Biochemist: A phenylalanine flanked by leucine and valine stands out in a strikingly hydrophobic loop of our target, a GAF domain-containing protein from Geobacteraceae.

The target sequence is: MKLEEICAKLDALLATRPGAAEKVESAVDALCRIFTVERNEVAIFALDRERDAFSFIWPDDLRKSGSIPFTADRSLLAITARQRRGSLNNNFASTPHLFVFESFGKEKTGPIQRIMSAPMLKGEELAGVVQVCRKGPDADASVRRFTEPELAALCAIANVLARHL

The starting 85-residue minibinder is: SSELLVYLNPENYEEDFRSGRFSLFAISKNPQVNSEEEVELFRQLLAAMEEVIRTGDLEDWERARLEFLYEYLREELAKAERRVQ

Backbone model:
């Protein structure tokens, strides 16, 4: 299936969801299927311009715990927002970083080995960030690397999410 | 009083680290907390991290993350202390 067809189907699907919670659940389910990742390997952040910070849209358990300021300099989230460009790191576990949801969830544990981070753009306006990762105890072949085409797909999907989330 | 102080129960420190609450509390902004409260919160969170480092049954990668977060928060505490002066 071509990327344009994936984005069109996702756009139509999200348009039919009656509320914010249903849209988020459908978006997370789609990301998990497209990239073959678990629900605890996805994060979606909304931009709060009044606070110069991000809040979690997903995982839902973290939504009420607080916000992540733009000045959290060592976070991939802040870097993605500032650069407005997707990035891919297949060696993330060996890089010092601040990360909130690395241990979150019971389905898959271990450090984040691979990560993609994509801006959610609505035209020129940043609406948020989506991150997709793969966790595992070691950076071996069992934790499949992300590719540049997958990053391009995530960036396109992120722009669909920007219109609906 | 702060939501952070309510959550810092020694019985839960290891779970609080593993669930991401230590990280979230270390990096979050809470506009309801004044500068003196911020210093006290950071000191209490550092003490909780020290306890998990000393007594926690941590995998090597977990220890590395907690130690990195600990040093990050030491820098943030120093900044917060300067703001109180």
């Amino acid at each position: 299936m071509k990327l344009e067809e994936i984005c069109a189907k996702l756009d139509a699907l999200l348009a039919t969801r009656p509320g914010a919670a249903e849209k988020v659940e459908s978006a997370v389910d789609a990301l998990c299927r497209i990239f073959t990742v678990e629900r605890n390997e996805v994060a979606i952040f909304a931009l709060d311009r009044e606070r110069d910070a991000f809040s979690f849209i997903w995982p839902d358990d973290l939504r009420k715990s607080g916000s992540i300021p733009f000045t959290a300099d060592r976070s991939l989230l802040a870097i993605t927002a500032r650069q407005r460009r997707g990035s891919l790191n297949n060696n993330f576990a060996s890089t010092p970083h601040l990360f909130v949801f690395e241990s979150f969830g019971k389905e898959k544990t271990g450090p984040i080995q691979r990560i993609m981070s994509a801006p959610m753009l609505k035209g020129e306006e940043l609406a948020g960030v989506v991150q997709v990762c793969r966790k595992g105890p070691d950076a071996d072949a069992s934790v499949r690397r992300f590719t540049e085409p997958e990053l391009a797909a995530l960036c396109a999907i992120a722009n669909v999410l920007a219109r609906h989330l | 009083s702060s939501e952070l102080l309510v959550y810092l129960n020694p019985e839960n420190y290891e779970e609080d680290f593993r669930s991401g609450r230590f990280s979230l509390f270390a990096i979050s902004k809470n506009p309801q907390v004044n500068s003196e409260e911020e210093v006290e919160l950071f000191r209490q969170l550092l003490a909780a991290m020290e306890e998990v480092i000393r007594t926690g049954d941590l995998e090597d990668w977990e220890r590395a993350r907690l130690e990195f977060l600990y040093e990050y928060l030491r820098e943030e505490l120093a900044k917060a202390e300067r703001r109180v002066q």

How do they meet?

Structural biologist: All the structures and changes in binding here are computed, not measured. Binder helix 3 lies against target Ser65, Ile68 and Val100, while helix 5 reaches target Arg74, His97, Leu98 and Glu102. Each variant is compared with the parent sequence, the best design up to that point.

Biochemist: Binder Arg18, in helix 2, grazes target Ser103 and Phe104, and Gly20, in helix 3, grazes target Val100. How should the variant with Arg18Gly and Gly20Pro rank?

Structural biologist: About level with the parent sequence in predicted binding, so neither replacement is kept. The binder sits differently, with Gly18 making no lasting contact and Pro20 brushing target Phe104. That makes either replacement hard to judge alone.

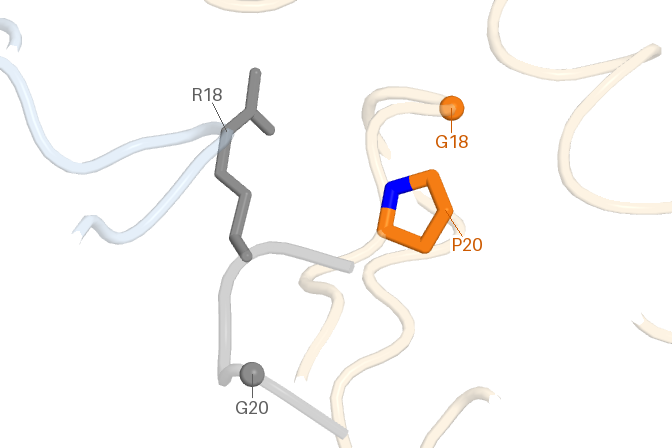
Arg18Gly and Gly20Pro, with the old binder laid onto the new pose, old side chains gray and new ones orange; target residues, blue in close-ups, are too distant to appear. Dashes in these pictures mark polar contacts in a single prediction; the text follows the consensus of the predictions, so the two can differ.

Biochemist: Is Gly20Ala alone, at that light contact with target Val100, expected to be tolerated without loss of affinity?

Structural biologist: No, affinity is predicted to fall. No reliable bound arrangement emerges, so there are no contacts to explain why.

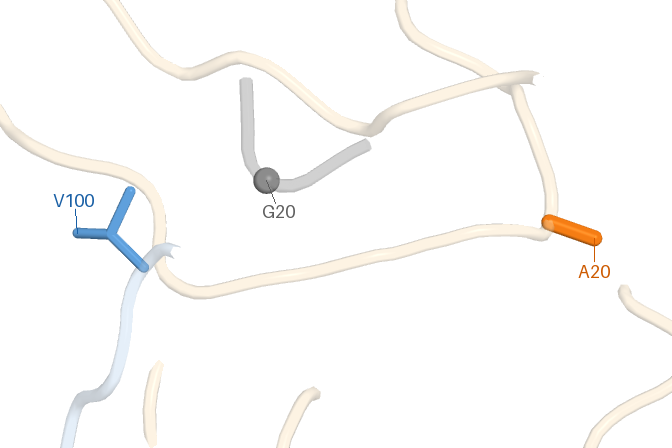
Gly20Ala, laid onto the earlier design's pose, with target Val100.

Biochemist: Is Gly20Met, putting a longer side chain at the same spot, predicted to make this a better binder?

Structural biologist: No, a worse one in the prediction, and its placement is again uncertain. Perhaps this parent sequence has trouble fitting a side chain there without repositioning. Gly20 stays.

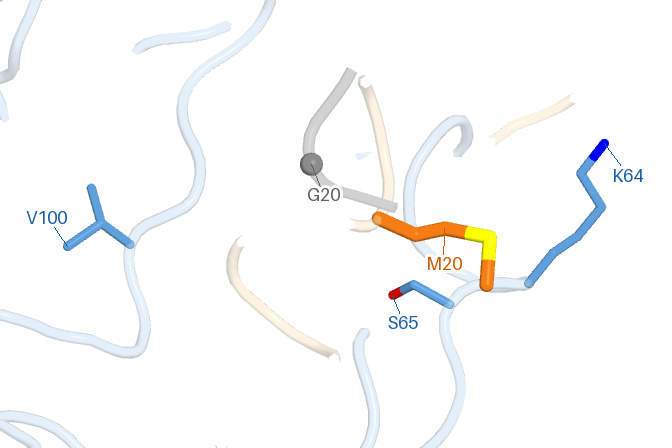
Gly20Met with target Lys64, Ser65 and Val100.

Biochemist: Binder Leu24, in helix 3, rests against target Ser65 and Val100. Is weaker binding predicted for Leu24Val?

Structural biologist: No, comparable binding is predicted, and leucine stays. The binder shifts, with Val24 meeting target Ile68, Phe99 and Val100. Helix 3 loses contacts further along while helix 5 gains target Phe104 and Gly105, so the changes may cancel.

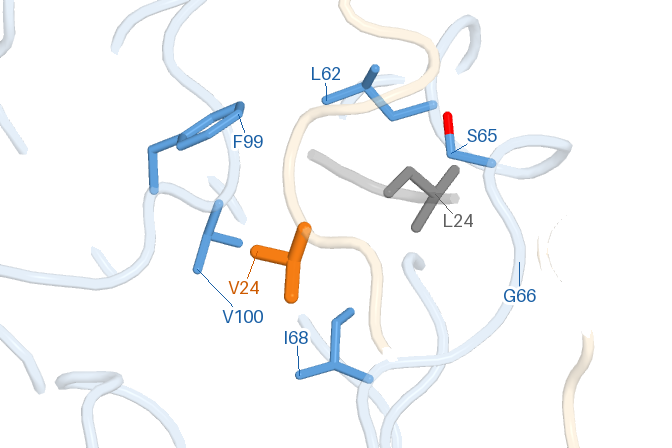
Leu24Val with target Ser65, Ile68, Phe99 and Val100.

Biochemist: Asn34, in a binder loop, has no stable contact with the target. Does Asn34Arg strengthen the binder's modelled hold?

Structural biologist: Yes, predicted binding strengthens, and Arg34 joins the parent sequence. It makes no stable contact either, so the effect is presumably indirect. Elsewhere, the binder's Arg18 backbone hydrogen-bonds to target Ser103, Arg21 meets target Ser65, and Ser23 trades target Val100 for Phe99, though some other helix 3 packing is lost.

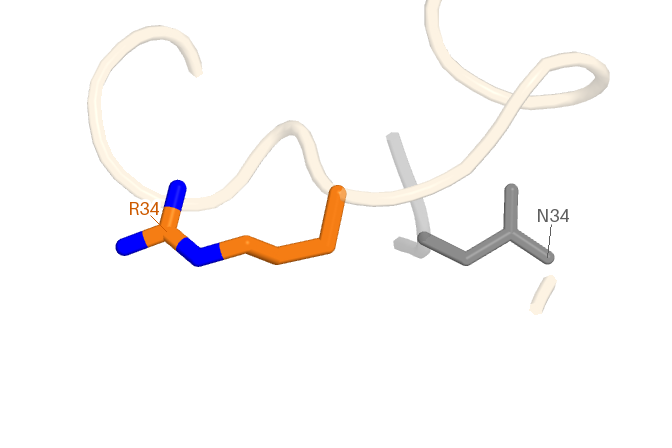
Asn34Arg, with no target residue near enough to draw.

Biochemist: So binder Arg21, in helix 3, leans on target Ser65, while Glu62, in helix 5, just reaches target Ser103. Where should Arg21Leu with Glu62Arg rank?

Structural biologist: Below the parent sequence in predicted binding, so both are dropped. Leu21 meets target Phe99, and Arg62 lies against target Phe104 and hydrogen-bonds to the neighbouring Ser103 backbone. But the binder shifts, pulling Ser23 off target Phe99 and Leu24 off target Phe56, which may outweigh the gains.

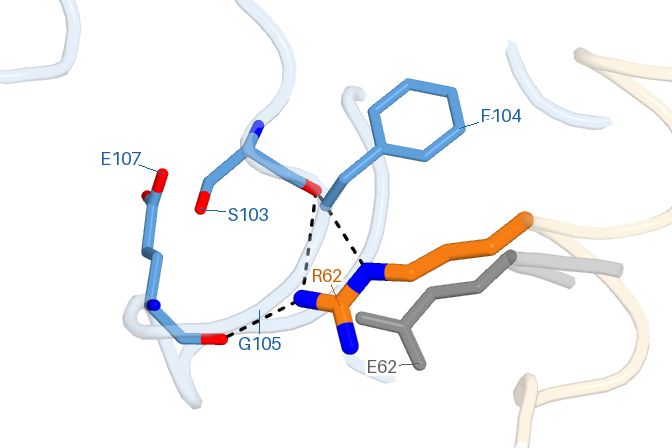
Glu62Arg with target Ser103, Phe104, Gly105 and Glu107.

Biochemist: Binder loop residue Ser19 skims target Leu62, Ser103 and Phe104. Leu24 now nestles among target Phe56, Leu62 and Ser65 through Ile68. Are Ser19Asn and Leu24Val tolerated together?

Structural biologist: No, a great deal of predicted affinity is lost, and the parent sequence stands. The binder moves, and neither new residue keeps a steady contact. Losing the hydrophobic packing at position 24 is a plausible cause, but neither replacement can be blamed alone.

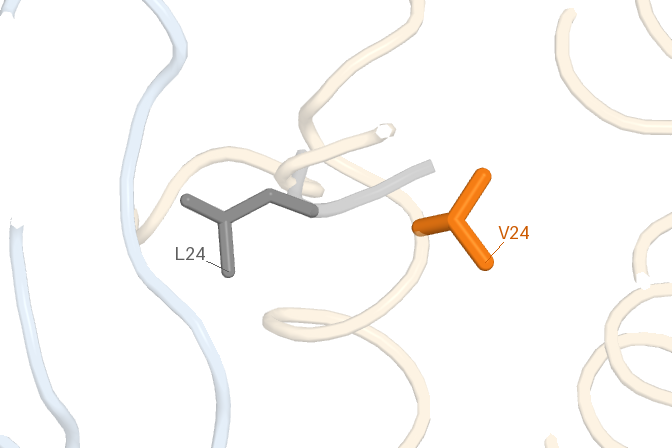
Leu24Val, with the old binder laid onto the new pose and no target residue close enough to show.

Biochemist: Binder Gly20 now lightly touches target Phe99, Val100 and Ser103, and Arg21 still rests on target Ser65. Are Gly20Ala and Arg21Pro expected to make a better binder?

Structural biologist: Yes, they are predicted to, and both are carried forward. Ala20 packs against target Phe101, Pro21 against target Leu62, and binder Leu69 picks up target Phe99. Proline often suits the first turn of a helix and may help seat both small side chains on this hydrophobic patch. Alanine alone fares worse in the starting sequence, so context seems to matter, but no variant isolates the proline.

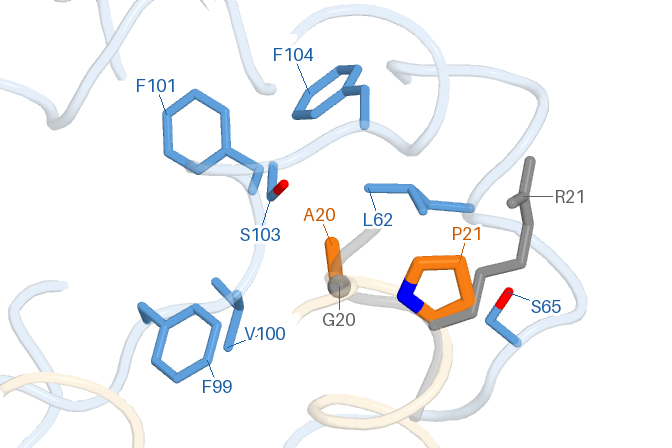
Gly20Ala and Arg21Pro with target Leu62, Ser65, Phe99, Val100 and Phe101.

Biochemist: Binder Pro31, late in helix 3, hardly reaches target Pro69. Is the Pro31Ile variant expected to bind less well?

Structural biologist: No, similar binding is expected, and the replacement is left behind. Ile31 settles against target Pro69, while binder Arg65 loses its hydrogen bond to target His97. Extra packing at this edge seems to bring little net benefit.

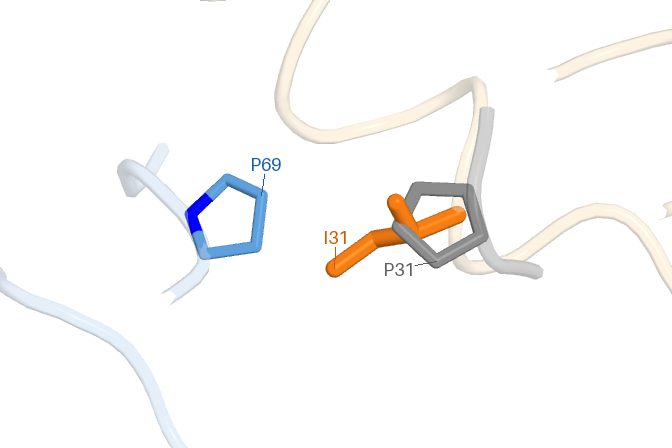
Pro31Ile with target Pro69.

Biochemist: Binder Phe17, in helix 2, brushes target Phe99, and Ser23, in helix 3, sits against it. Do Phe17Met and Ser23Leu tighten the predicted hold?

Structural biologist: No, modelled binding gets weaker, so neither stays. Met17 grazes target Phe104, and Leu23 contacts both target phenylalanines, 99 and 104. However, binder Leu69 loses target Phe99 and Leu24 loses target Val100. The bulkier leucine may disturb nearby packing, though the methionine could also be responsible.

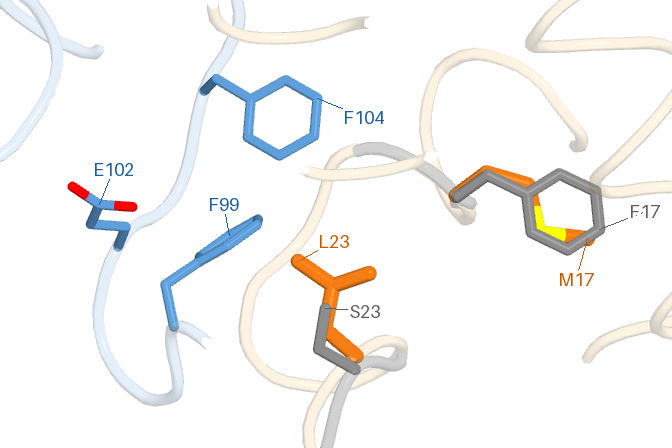
Phe17Met and Ser23Leu with target Phe99, Glu102 and Phe104.

Biochemist: Binder Asn30, in helix 3, makes no persistent target contact. How should Asn30Ile rank?

Structural biologist: Above the parent sequence in predicted binding, so it is kept. Ile30 has no persistent contact either, and binder Arg65 loses its hydrogen bond to target His97, so contacts don't explain the gain. Isoleucine generally suits helices better than asparagine and might steady this one.

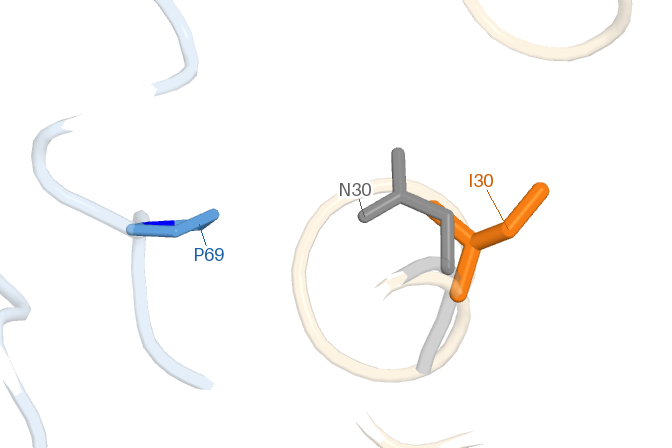
Asn30Ile with target Pro69.

Biochemist: Binder Leu24 still lies among target Phe56, Leu62 and Ser65 through Ile68. Is Leu24Phe tolerated without losing computed affinity?

Structural biologist: No, the predicted loss is large, and leucine remains. Phe24 keeps most of those neighbours, exchanging target Leu62 for Val100, so contacts alone hardly account for it. The rigid ring is probably too bulky to sit comfortably there.

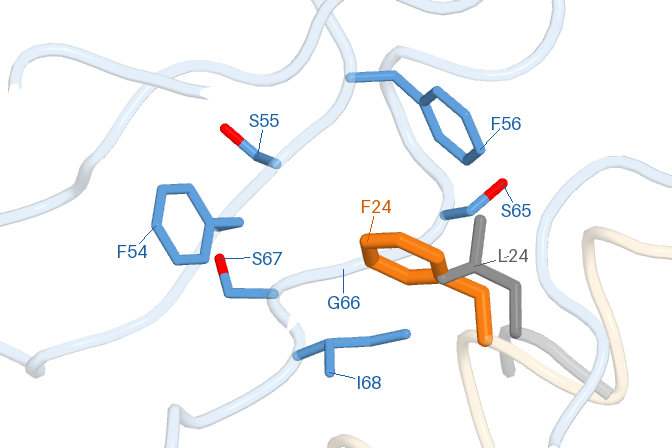
Leu24Phe with target Phe54, Phe56 and Ser65 through Ile68.

Biochemist: In helix 5, binder Arg65 hydrogen-bonds to the target's Ala93 backbone, forms a salt bridge with its Glu102, and lies against its His97, Phe99 and Phe104. Binder Glu71 only grazes target Arg74. Are Arg65Trp and Glu71Gln expected to make a better binder?

Structural biologist: No, a far worse one by prediction, and both are discarded. Trp65 retains only target Phe99, while Gln71 still grazes target Arg74. Tryptophan cannot supply arginine's charge, so the lost polar network is the likelier cause, although the replacements aren't tested separately.

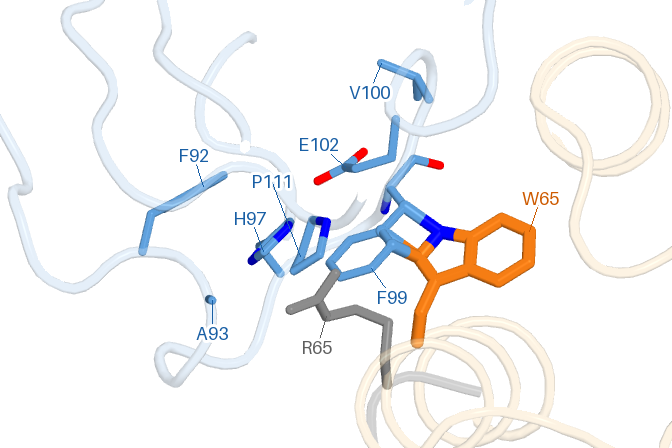
Arg65Trp with target Ala93, His97, Phe99 and Glu102.

Biochemist: Back at binder Leu24, between target Phe56, Leu62 and the Ser65 loop, is weaker binding predicted for Leu24Val in the present parent sequence?

Structural biologist: No, better binding is predicted, and valine is adopted. It fits against target Phe56, Ser65, Gly66, Ile68 and Val100, while binder Ala20 gains target Leu62 and Ile27 gains target Ile68. The same replacement is neutral in the starting sequence and fares very badly alongside Ser19Asn. Perhaps the smaller side chain helps only once Ala20, Pro21 and Ile30 have altered how helix 3 sits.

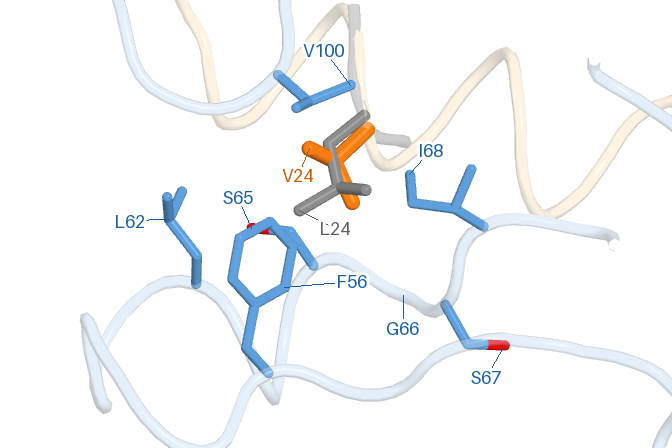
Leu24Val with target Phe56, Leu62, Ser65, Ile68 and Val100.

Biochemist: Binder Ser19 now skims target Phe99, Glu102 and Ser103. Does Ser19Lys strengthen predicted binding?

Structural biologist: No, computed binding stays roughly where it is, so serine remains. Lys19 skims the same residues and forms no salt bridge with target Glu102, which may be why its charge adds little.

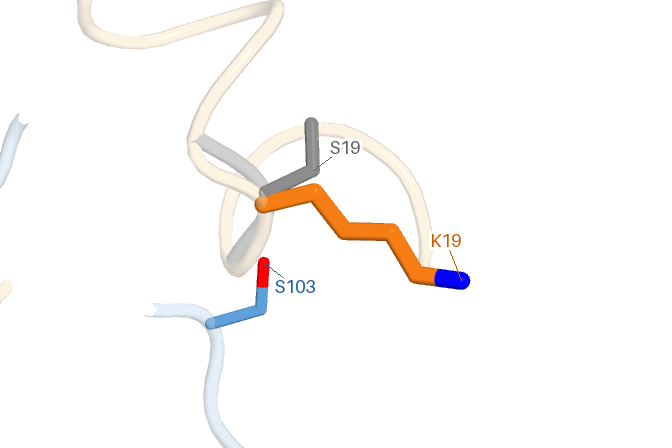
Ser19Lys with target Ser103.

Biochemist: Which design comes out best overall?

Structural biologist: The one carrying Gly20Ala, Arg21Pro, Leu24Val, Asn30Ile and Asn34Arg. It is predicted to bind far better than the start, with a confidently modelled interface.

Its sequence is: SSELLVYLNPENYEEDFRSAPFSVFAISKIPQVRSEEEVELFRQLLAAMEEVIRTGDLEDWERARLEFLYEYLREELAKAERRVQ

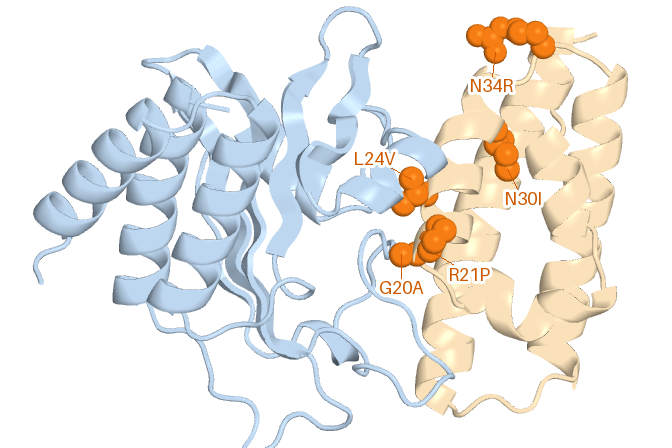
The whole final complex, with the target pale blue, the binder pale orange and side chains that differ from the start as orange spheres.

Biochemist: What does this target want from a binder, then?

Structural biologist: The predictions favor compact side chains on binder helix 3: Ala20 and Pro21 together against target Leu62 and Phe101, Ser23 against target Phe99 and, in that setting, Val24 among target Phe56, Ile68 and Val100.

On helix 5 they favor keeping Arg65, which pairs with target Glu102 and bonds to the target's Ala93 backbone. Large hydrophobic residues surround it, though none is varied here: Trp61 on target Phe104, Leu69 on target Phe99, and Phe68 and Tyr72 on target Leu98 and Arg74. Binder Ile30 and Arg34 appear to help without steady target contact.

They disfavor phenylalanine at binder position 24, and the paired replacements that remove Arg65 or enlarge Ser23. Above all, they favor judging a side chain in context, since the same replacement can rank differently once its neighbours change.